Our target is a dinitrogenase iron-molybdenum cofactor biosynthesis domain-containing protein from Pseudomonadota: MKIAVASQNRKEITGHTGMCRKFWIYSIENDAIARKDMLSLTKDQSFHETSPLEPSPLDDVQVLIAGGMGTGLARRLQQKNIQALITKEMGPDQAVEDFLSGKLKTEALEPHEHGNEHHHRD

Our starting binder is a nanobody of 118 residues: EVKLVESGGGLVQPGGSLRLSCAASGFIFFLYVAGWYRQTPGKQRDLVADIAPGGVTNYGDSVKGRFTISRDNTKNTVYLQMNSLKPEDTAVYYCAARDVGSEEYGYWGQGTQVTVSS

Predicted complex (target, then binder):
Amino acid sequence: MKIAVASQNRKEITGHTGMCRKFWIYSIENDAIARKDMLSLTKDQSFHETSPLEPSPLDDVQVLIAGGMGTGLARRLQQKNIQALITKEMGPDQAVEDFLSGKLKTEALEPHEHGNEHHHRD
Amino acid sequence: EVKLVESGGGLVQPGGSLRLSCAASGFIFFLYVAGWYRQTPGKQRDLVADIAPGGVTNYGDSVKGRFTISRDNTKNTVYLQMNSLKPEDTAVYYCAARDVGSEEYGYWGQGTQVTVSS
């Protein structure tokens, strides 16, 4: 299992995920953190600069933790089977430990979405 | 489609053991807080045990030292080993799961009956 944490300054969790290009990647083995790596996206690979259909270096993770995220990006991640979690926790290591212990407090998504037509098929 | 399916319930004598299983489809238990609740007629569901994504466990006071929750990630299955069973353990046992950030369990199985009687 891999957990990504948005961290543009490499120290704290980033609150604006769409423009973030630095992510800590935590590899979880035997229910514990086995490895921590830095993933650096190019500007053209950021969520702001890419569409939902484009492959991403982040497609291999199961969870993405950030300080803030819009509903459109959250939906995009959900379509790729990536669980999006928003937290006020500032420390990447602490947020991952809290997730693993089932104690990570989460926040609501940012109330922003560009409208696309969709159909209700009930 | 998310489904939780319990098995392993039945009739057992006091002092006996049972192992309950909960198989999940449509999601991965490892990413969720997963657990067991039980209900007797006319009462609310009570926490028996749960397990967090990192393996941290929590038990109800009446089952500590007798019951053990575990999981097998390769089978996407959560287990409840019940030892030293008492008549008071007679109930319907439900498998449940919740998001880490949620206090409420959003996914429930149909339940399996455990009866502890002579």

The structures and binding effects we will follow are computed predictions, not experimental findings. Residues are numbered sequentially along each chain, without an antibody numbering scheme.

The site takes in the target's helical residues F99, L100 and S101, strand residues M1, V63 and Q83, and nearby loops. From the binder's CDR1, F30 rests on target M1, and L31 on target Q62 and V63. In CDR2, A52, P53 and G54 lie against the helix. From CDR3, V100 meets target F99, G102 and L104, while framework residue R71 forms a salt bridge with target D31.

Each design makes one substitution in the template, meaning the best binder so far.

## Design 1: D99->E

Put simply, D99->E is predicted to make this binder stick more tightly. This CDR3 residue only grazes target Q83, before and after. Glutamate keeps the negative charge and reaches a little farther, but the contacts do not explain the gain. We carry E99 forward.

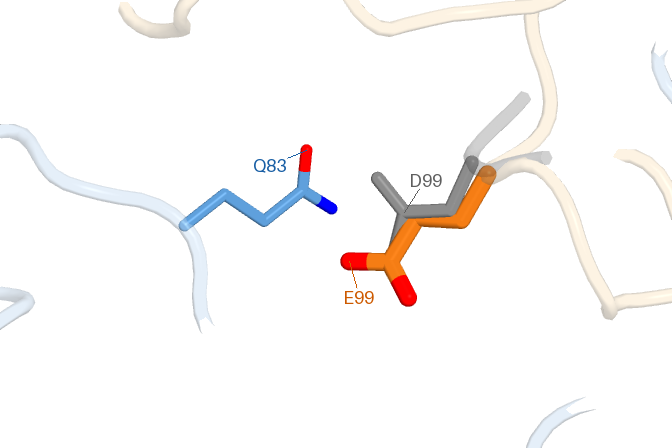
Binder D99->E beside target Q83, with the old side chain in gray, the new one in orange and the target in blue. Here and below, any dashes link polar atoms that lie close in one sampled model; the discussion ignores those that don't recur across predictions.

## Design 2: G54->A

We evaluate G54->A for its effect on binding, and the predicted call is unfavorable. In the template, this CDR2 glycine makes a backbone-to-backbone hydrogen bond with target L100. The alanine variant cannot be placed reliably, so we can only infer that even a methyl group disturbs that close approach. We keep glycine.

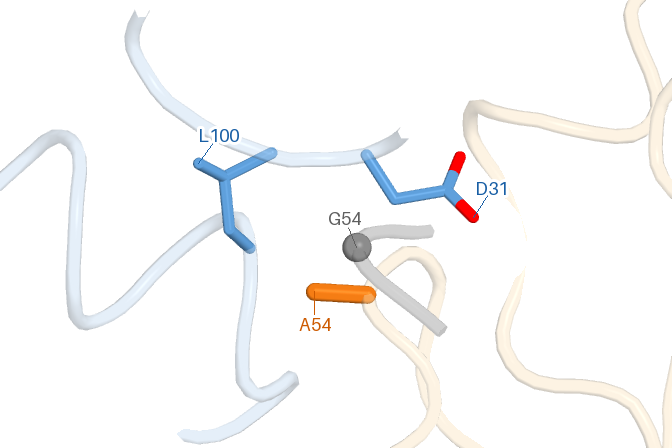
Binder G54->A, with target D31 and L100.

## Design 3: A52->T

Predicted binding, given A52->T, rises. Alanine at this CDR2 position simply leans on target S101. Threonine keeps that contact, reaches target G102 and hydrogen-bonds to the backbone of target L100. Helix ends often expose backbone carbonyls, so a short side chain with a hydroxyl plausibly suits this spot. T52 joins the template.

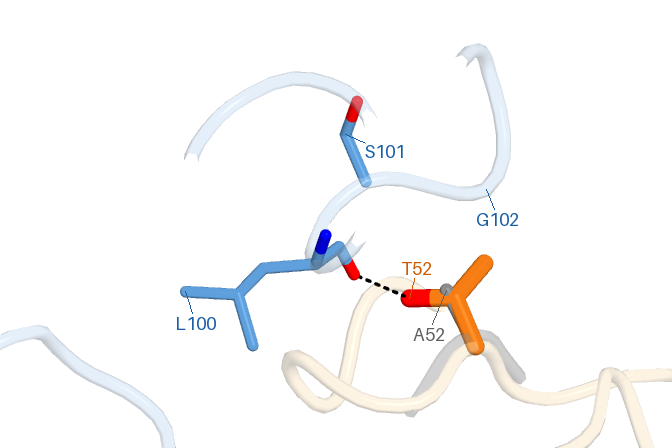
Binder A52->T, with target L100, S101 and G102.

## Design 4: T52->Q

Put simply, T52->Q makes the modelled binder hold on far less tightly. With threonine goes its fit against target L100, S101 and G102, and no dependable arrangement emerges for glutamine. Glutamine can form hydrogen bonds too, which suggests that polarity is not enough and that this side chain is too long. Threonine stays.

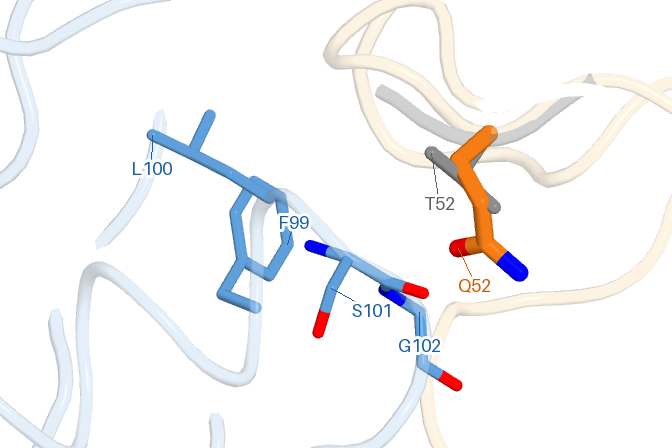
Binder T52->Q laid onto the template's pose, with target F99 through G102.

## Design 5: V100->A

For V100->A, the computed call is strongly unfavorable. The binder's CDR3 valine nestles against target F99, G102 and L104, a largely nonpolar patch. We have no trustworthy pose for alanine, but a lone methyl group probably covers too little of that surface. We retain valine.

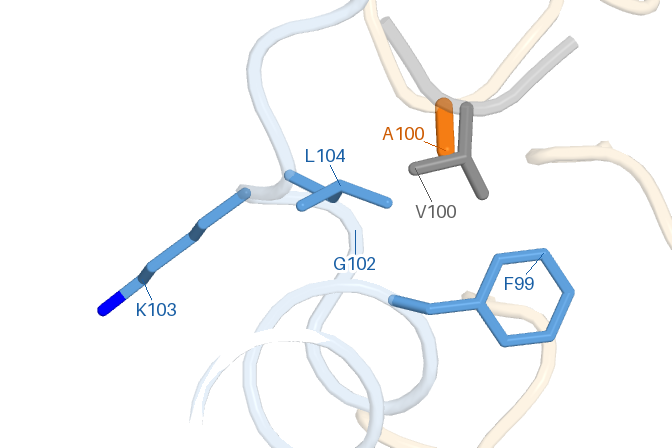
Binder V100->A, with target F99, G102, K103 and L104.

## Design 6: P53->V

With P53->V, predicted binding drops sharply. In this template the CDR2 proline sits against target F99, whereas valine touches both F99 and L100 of the target. So the contacts do not account for the loss. Proline's ring restricts the backbone, and it may hold the neighboring binder residues in position for their hydrogen bonds. Proline remains.

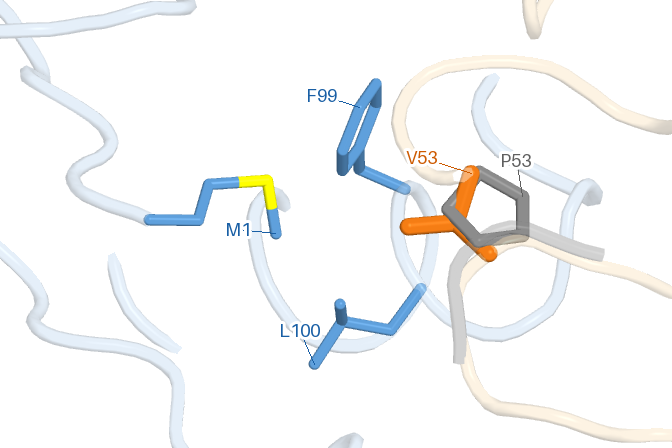
Binder P53->V, with target M1, F99 and L100.

## Design 7: G54->N

In plain terms, G54->N is expected to make the binder stick much less tightly. Glycine bonds to the backbone of target L100, while the asparagine variant's placement is uncertain. Asparagine can often stand in for glycine in tight turns, so the trouble here may be a lack of room for a side chain. The template is unchanged.

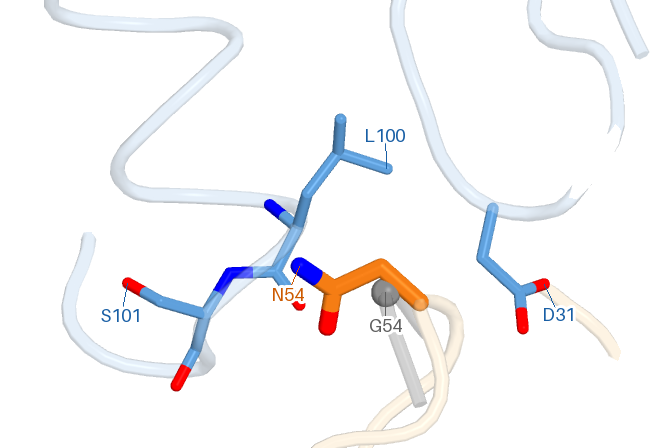
Binder G54->N laid onto the template's pose, with target D31, L100 and S101.

## Design 8: L31->I

We assess L31->I, and the predicted effect on binding is favorable. Both CDR1 side chains contact target M1 and V63, but isoleucine trades target Q62 for Q83. Binder E99 now settles against that same Q83. Leucine and isoleucine are equal in size, so the gain likely comes from shape, with the branch moved closer to the backbone. We adopt I31.

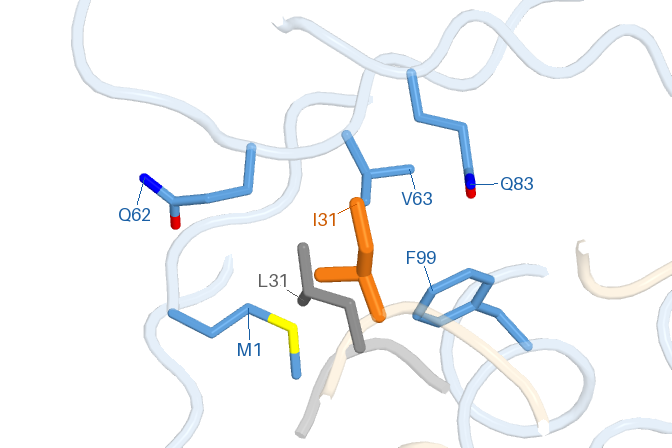
Binder L31->I, with target M1, Q62, V63, Q83 and F99.

## Design 9: E104->Y

Computed binding, given E104->Y, stays about level. Neither glutamate nor tyrosine at this CDR3 position keeps a lasting contact with the target. An aromatic ring can bury a good deal of surface, but here it apparently finds nothing to rest on. The template keeps E104.

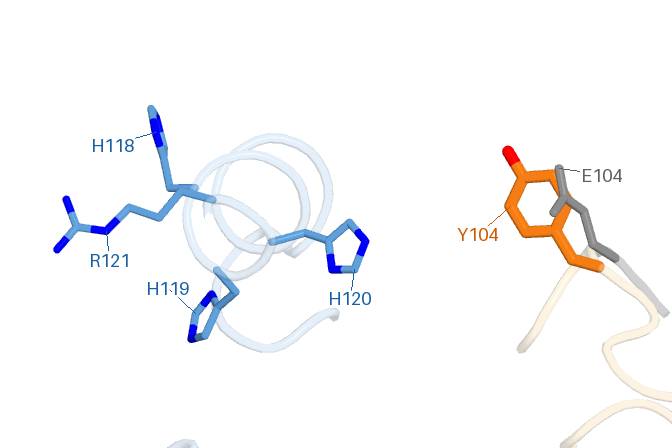
Binder E104->Y, with target H118, H119, H120 and R121.

## Design 10: E104->Q

Put simply, E104->Q is predicted to leave the binder sticking much as before. Glutamine removes the charge while roughly preserving the shape, and like glutamate it has no stable partner on the target. The charge therefore seems to matter little. We do not take up the substitution.

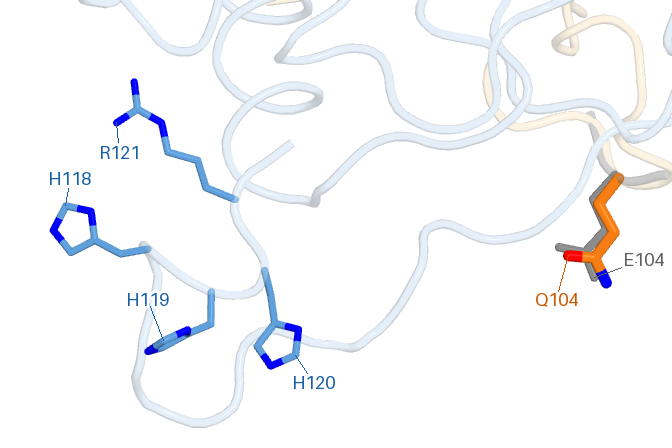
Binder E104->Q, with target H118 through R121.

## Design 11: G54->A

We evaluate G54->A in the template that now carries T52 and I31, and the computed call is strongly unfavorable. Glycine still bonds to the backbone of target L100, and alanine again yields no reliable pose. The improvements elsewhere do not appear to relax the demands on this part of CDR2. Glycine stays.

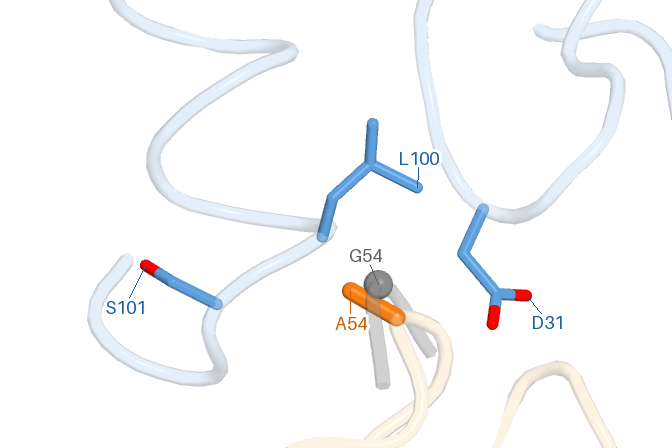
Binder G54->A, with target D31, L100 and S101.

## Design 12: E104->H

With E104->H, modelled binding holds roughly steady. Histidine, like the glutamate it replaces, does not engage the target consistently. Acid, amide and aromatic side chains all fare alike, as we would expect of a position outside the working interface. We stay with glutamate.

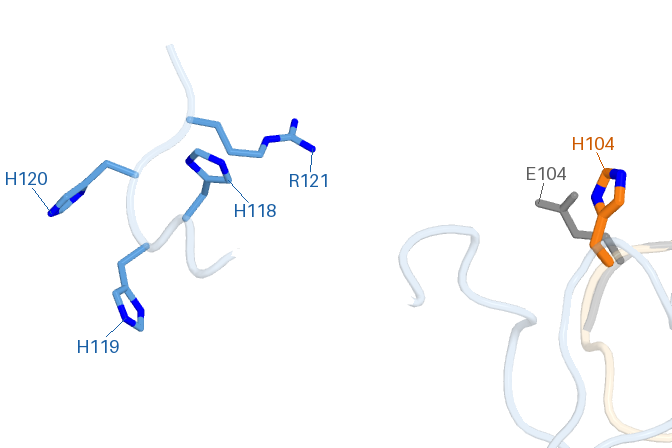
Binder E104->H, with target H118 through R121.

## Design 13: V100->Y

In short, V100->Y is predicted to loosen the binder's grip greatly. Valine fits against target F99, G102 and L104, and we cannot say with confidence where the tyrosine variant sits. Recall that alanine also does badly here. The patch seems to select for size, with alanine too small and tyrosine too bulky. Valine remains.

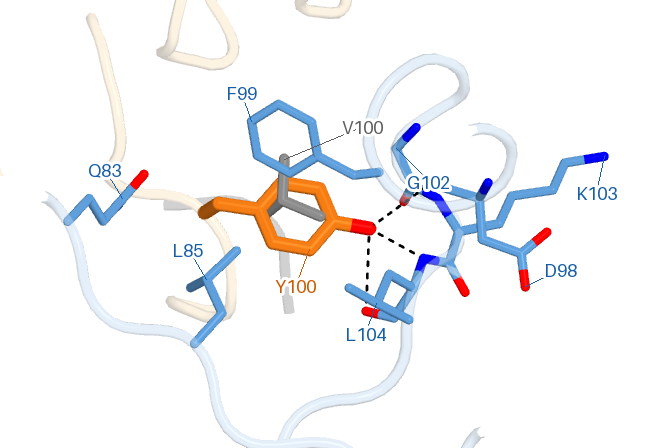
Binder V100->Y, with target residues including L85, F99, G102 and L104.

## Design 14: I31->V

For I31->V, the predicted call is neutral. The shorter valine still meets target M1 and V63 but no longer reaches target Q83. That suggests this residue's contact with Q83 is dispensable, and that the branching near the backbone, shared by valine and isoleucine, may matter more. We keep I31.

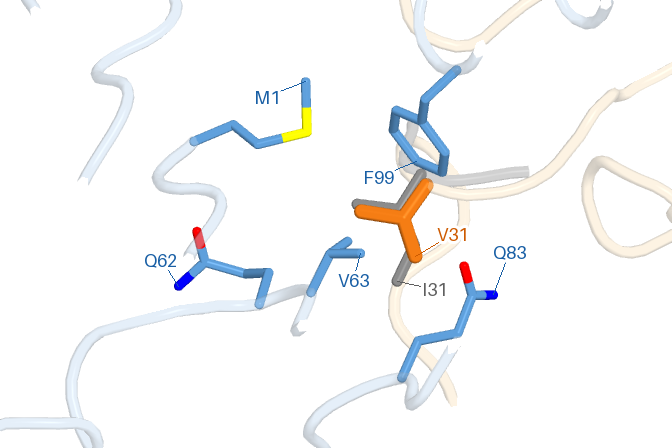
Binder I31->V, with target M1, Q62, V63, Q83 and F99.

## Design 15: G55->K

Predicted binding, given G55->K, rises. This CDR2 glycine only brushes target D31 and L100. Lysine lies against target D31 and forms a salt bridge with it. Elsewhere, binder F30 gains contact with target Q62, while binder I31 loses target M1 and binder P53 loses target L100. The new charge pair is the likeliest source of the net gain. K55 enters the template.

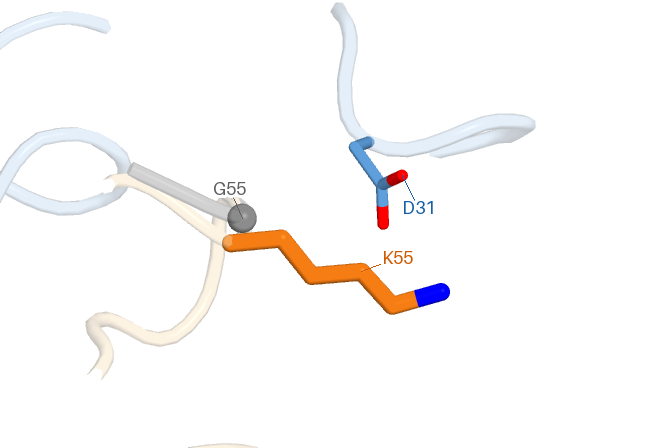
Binder G55->K, with target D31.

## Design 16: G54->R

Put simply, G54->R is expected to make the binder stick far less tightly. In place of glycine's backbone bond to target L100, we get no dependable view of the interface. A positive charge helps next door, but here arginine probably crowds or distorts the loop, as we suspect of alanine and asparagine. We retain glycine.

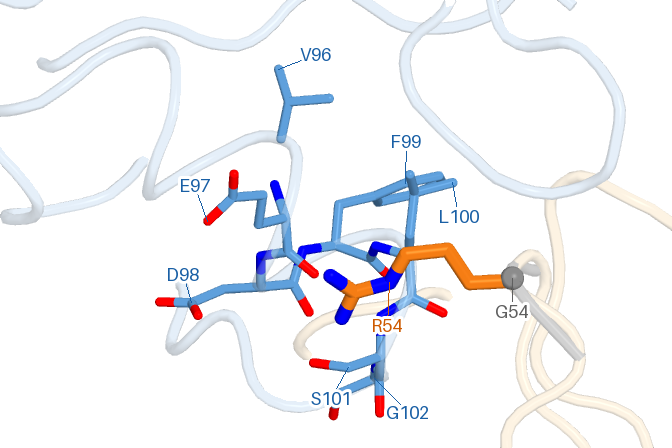
Binder G54->R laid onto the template's pose, with target V96 through G102.

## Design 17: G101->M

We assess G101->M, and the computed call is strongly unfavorable. This CDR3 glycine uses its backbone to hydrogen-bond with target T106. The methionine variant's position is unresolved, but a long side chain could obstruct that approach or change the loop's shape. The template keeps G101.

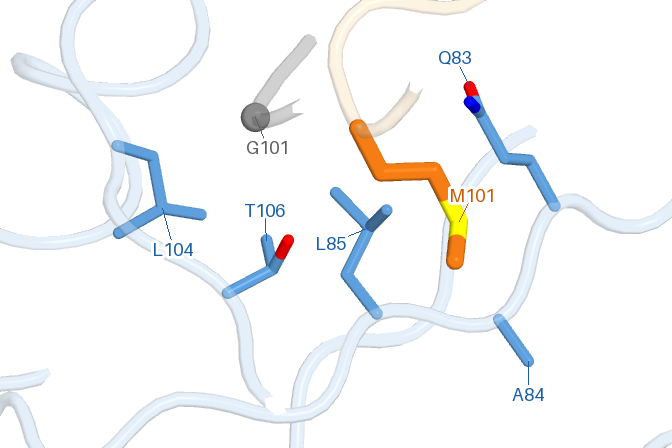
Binder G101->M, with target Q83, A84, L85, L104 and T106.

## What this target wants

The best design overall carries L31->I, A52->T, G55->K and D99->E. It is predicted to bind far better than the start, and its interface is modelled with confidence.

Here is its sequence: EVKLVESGGGLVQPGGSLRLSCAASGFIFFIYVAGWYRQTPGKQRDLVADITPGKVTNYGDSVKGRFTISRDNTKNTVYLQMNSLKPEDTAVYYCAAREVGSEEYGYWGQGTQVTVSS

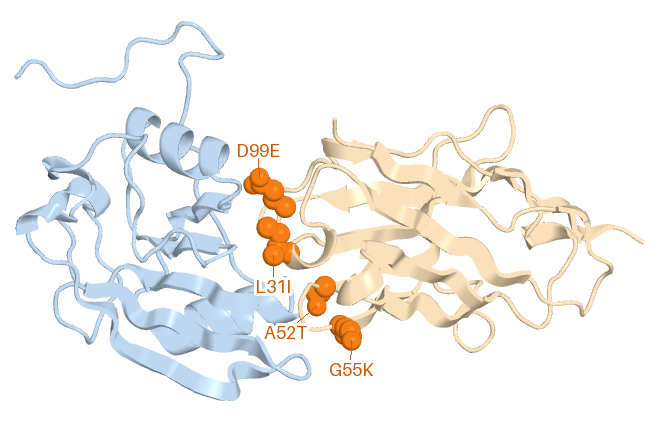
The whole final complex, with the target in pale blue, the binder in pale orange and the side chains that differ from the start as orange spheres.

The predictions favor a CDR2 that fits closely against the end of the target's helix. That means a compact hydrogen-bonding threonine at binder position 52, proline at 53 against target F99, and glycine at 54 against the backbone of target L100. At binder position 55, they favor a positively charged lysine that can reach target D31.

In CDR1, they prefer a nonpolar side chain branched near the backbone at position 31, isoleucine or valine, against target V63. In CDR3, they favor a medium-sized nonpolar valine at 100 and glycine at 101. Glutamate is preferred to aspartate at binder position 99, for unclear reasons, while position 104 is indifferent to the substitutions tried.

What the predictions tell us to avoid in the binder is adding a side chain at 54 or 101, putting a long one at 52, giving up the proline at 53, or going much smaller or larger than valine at 100.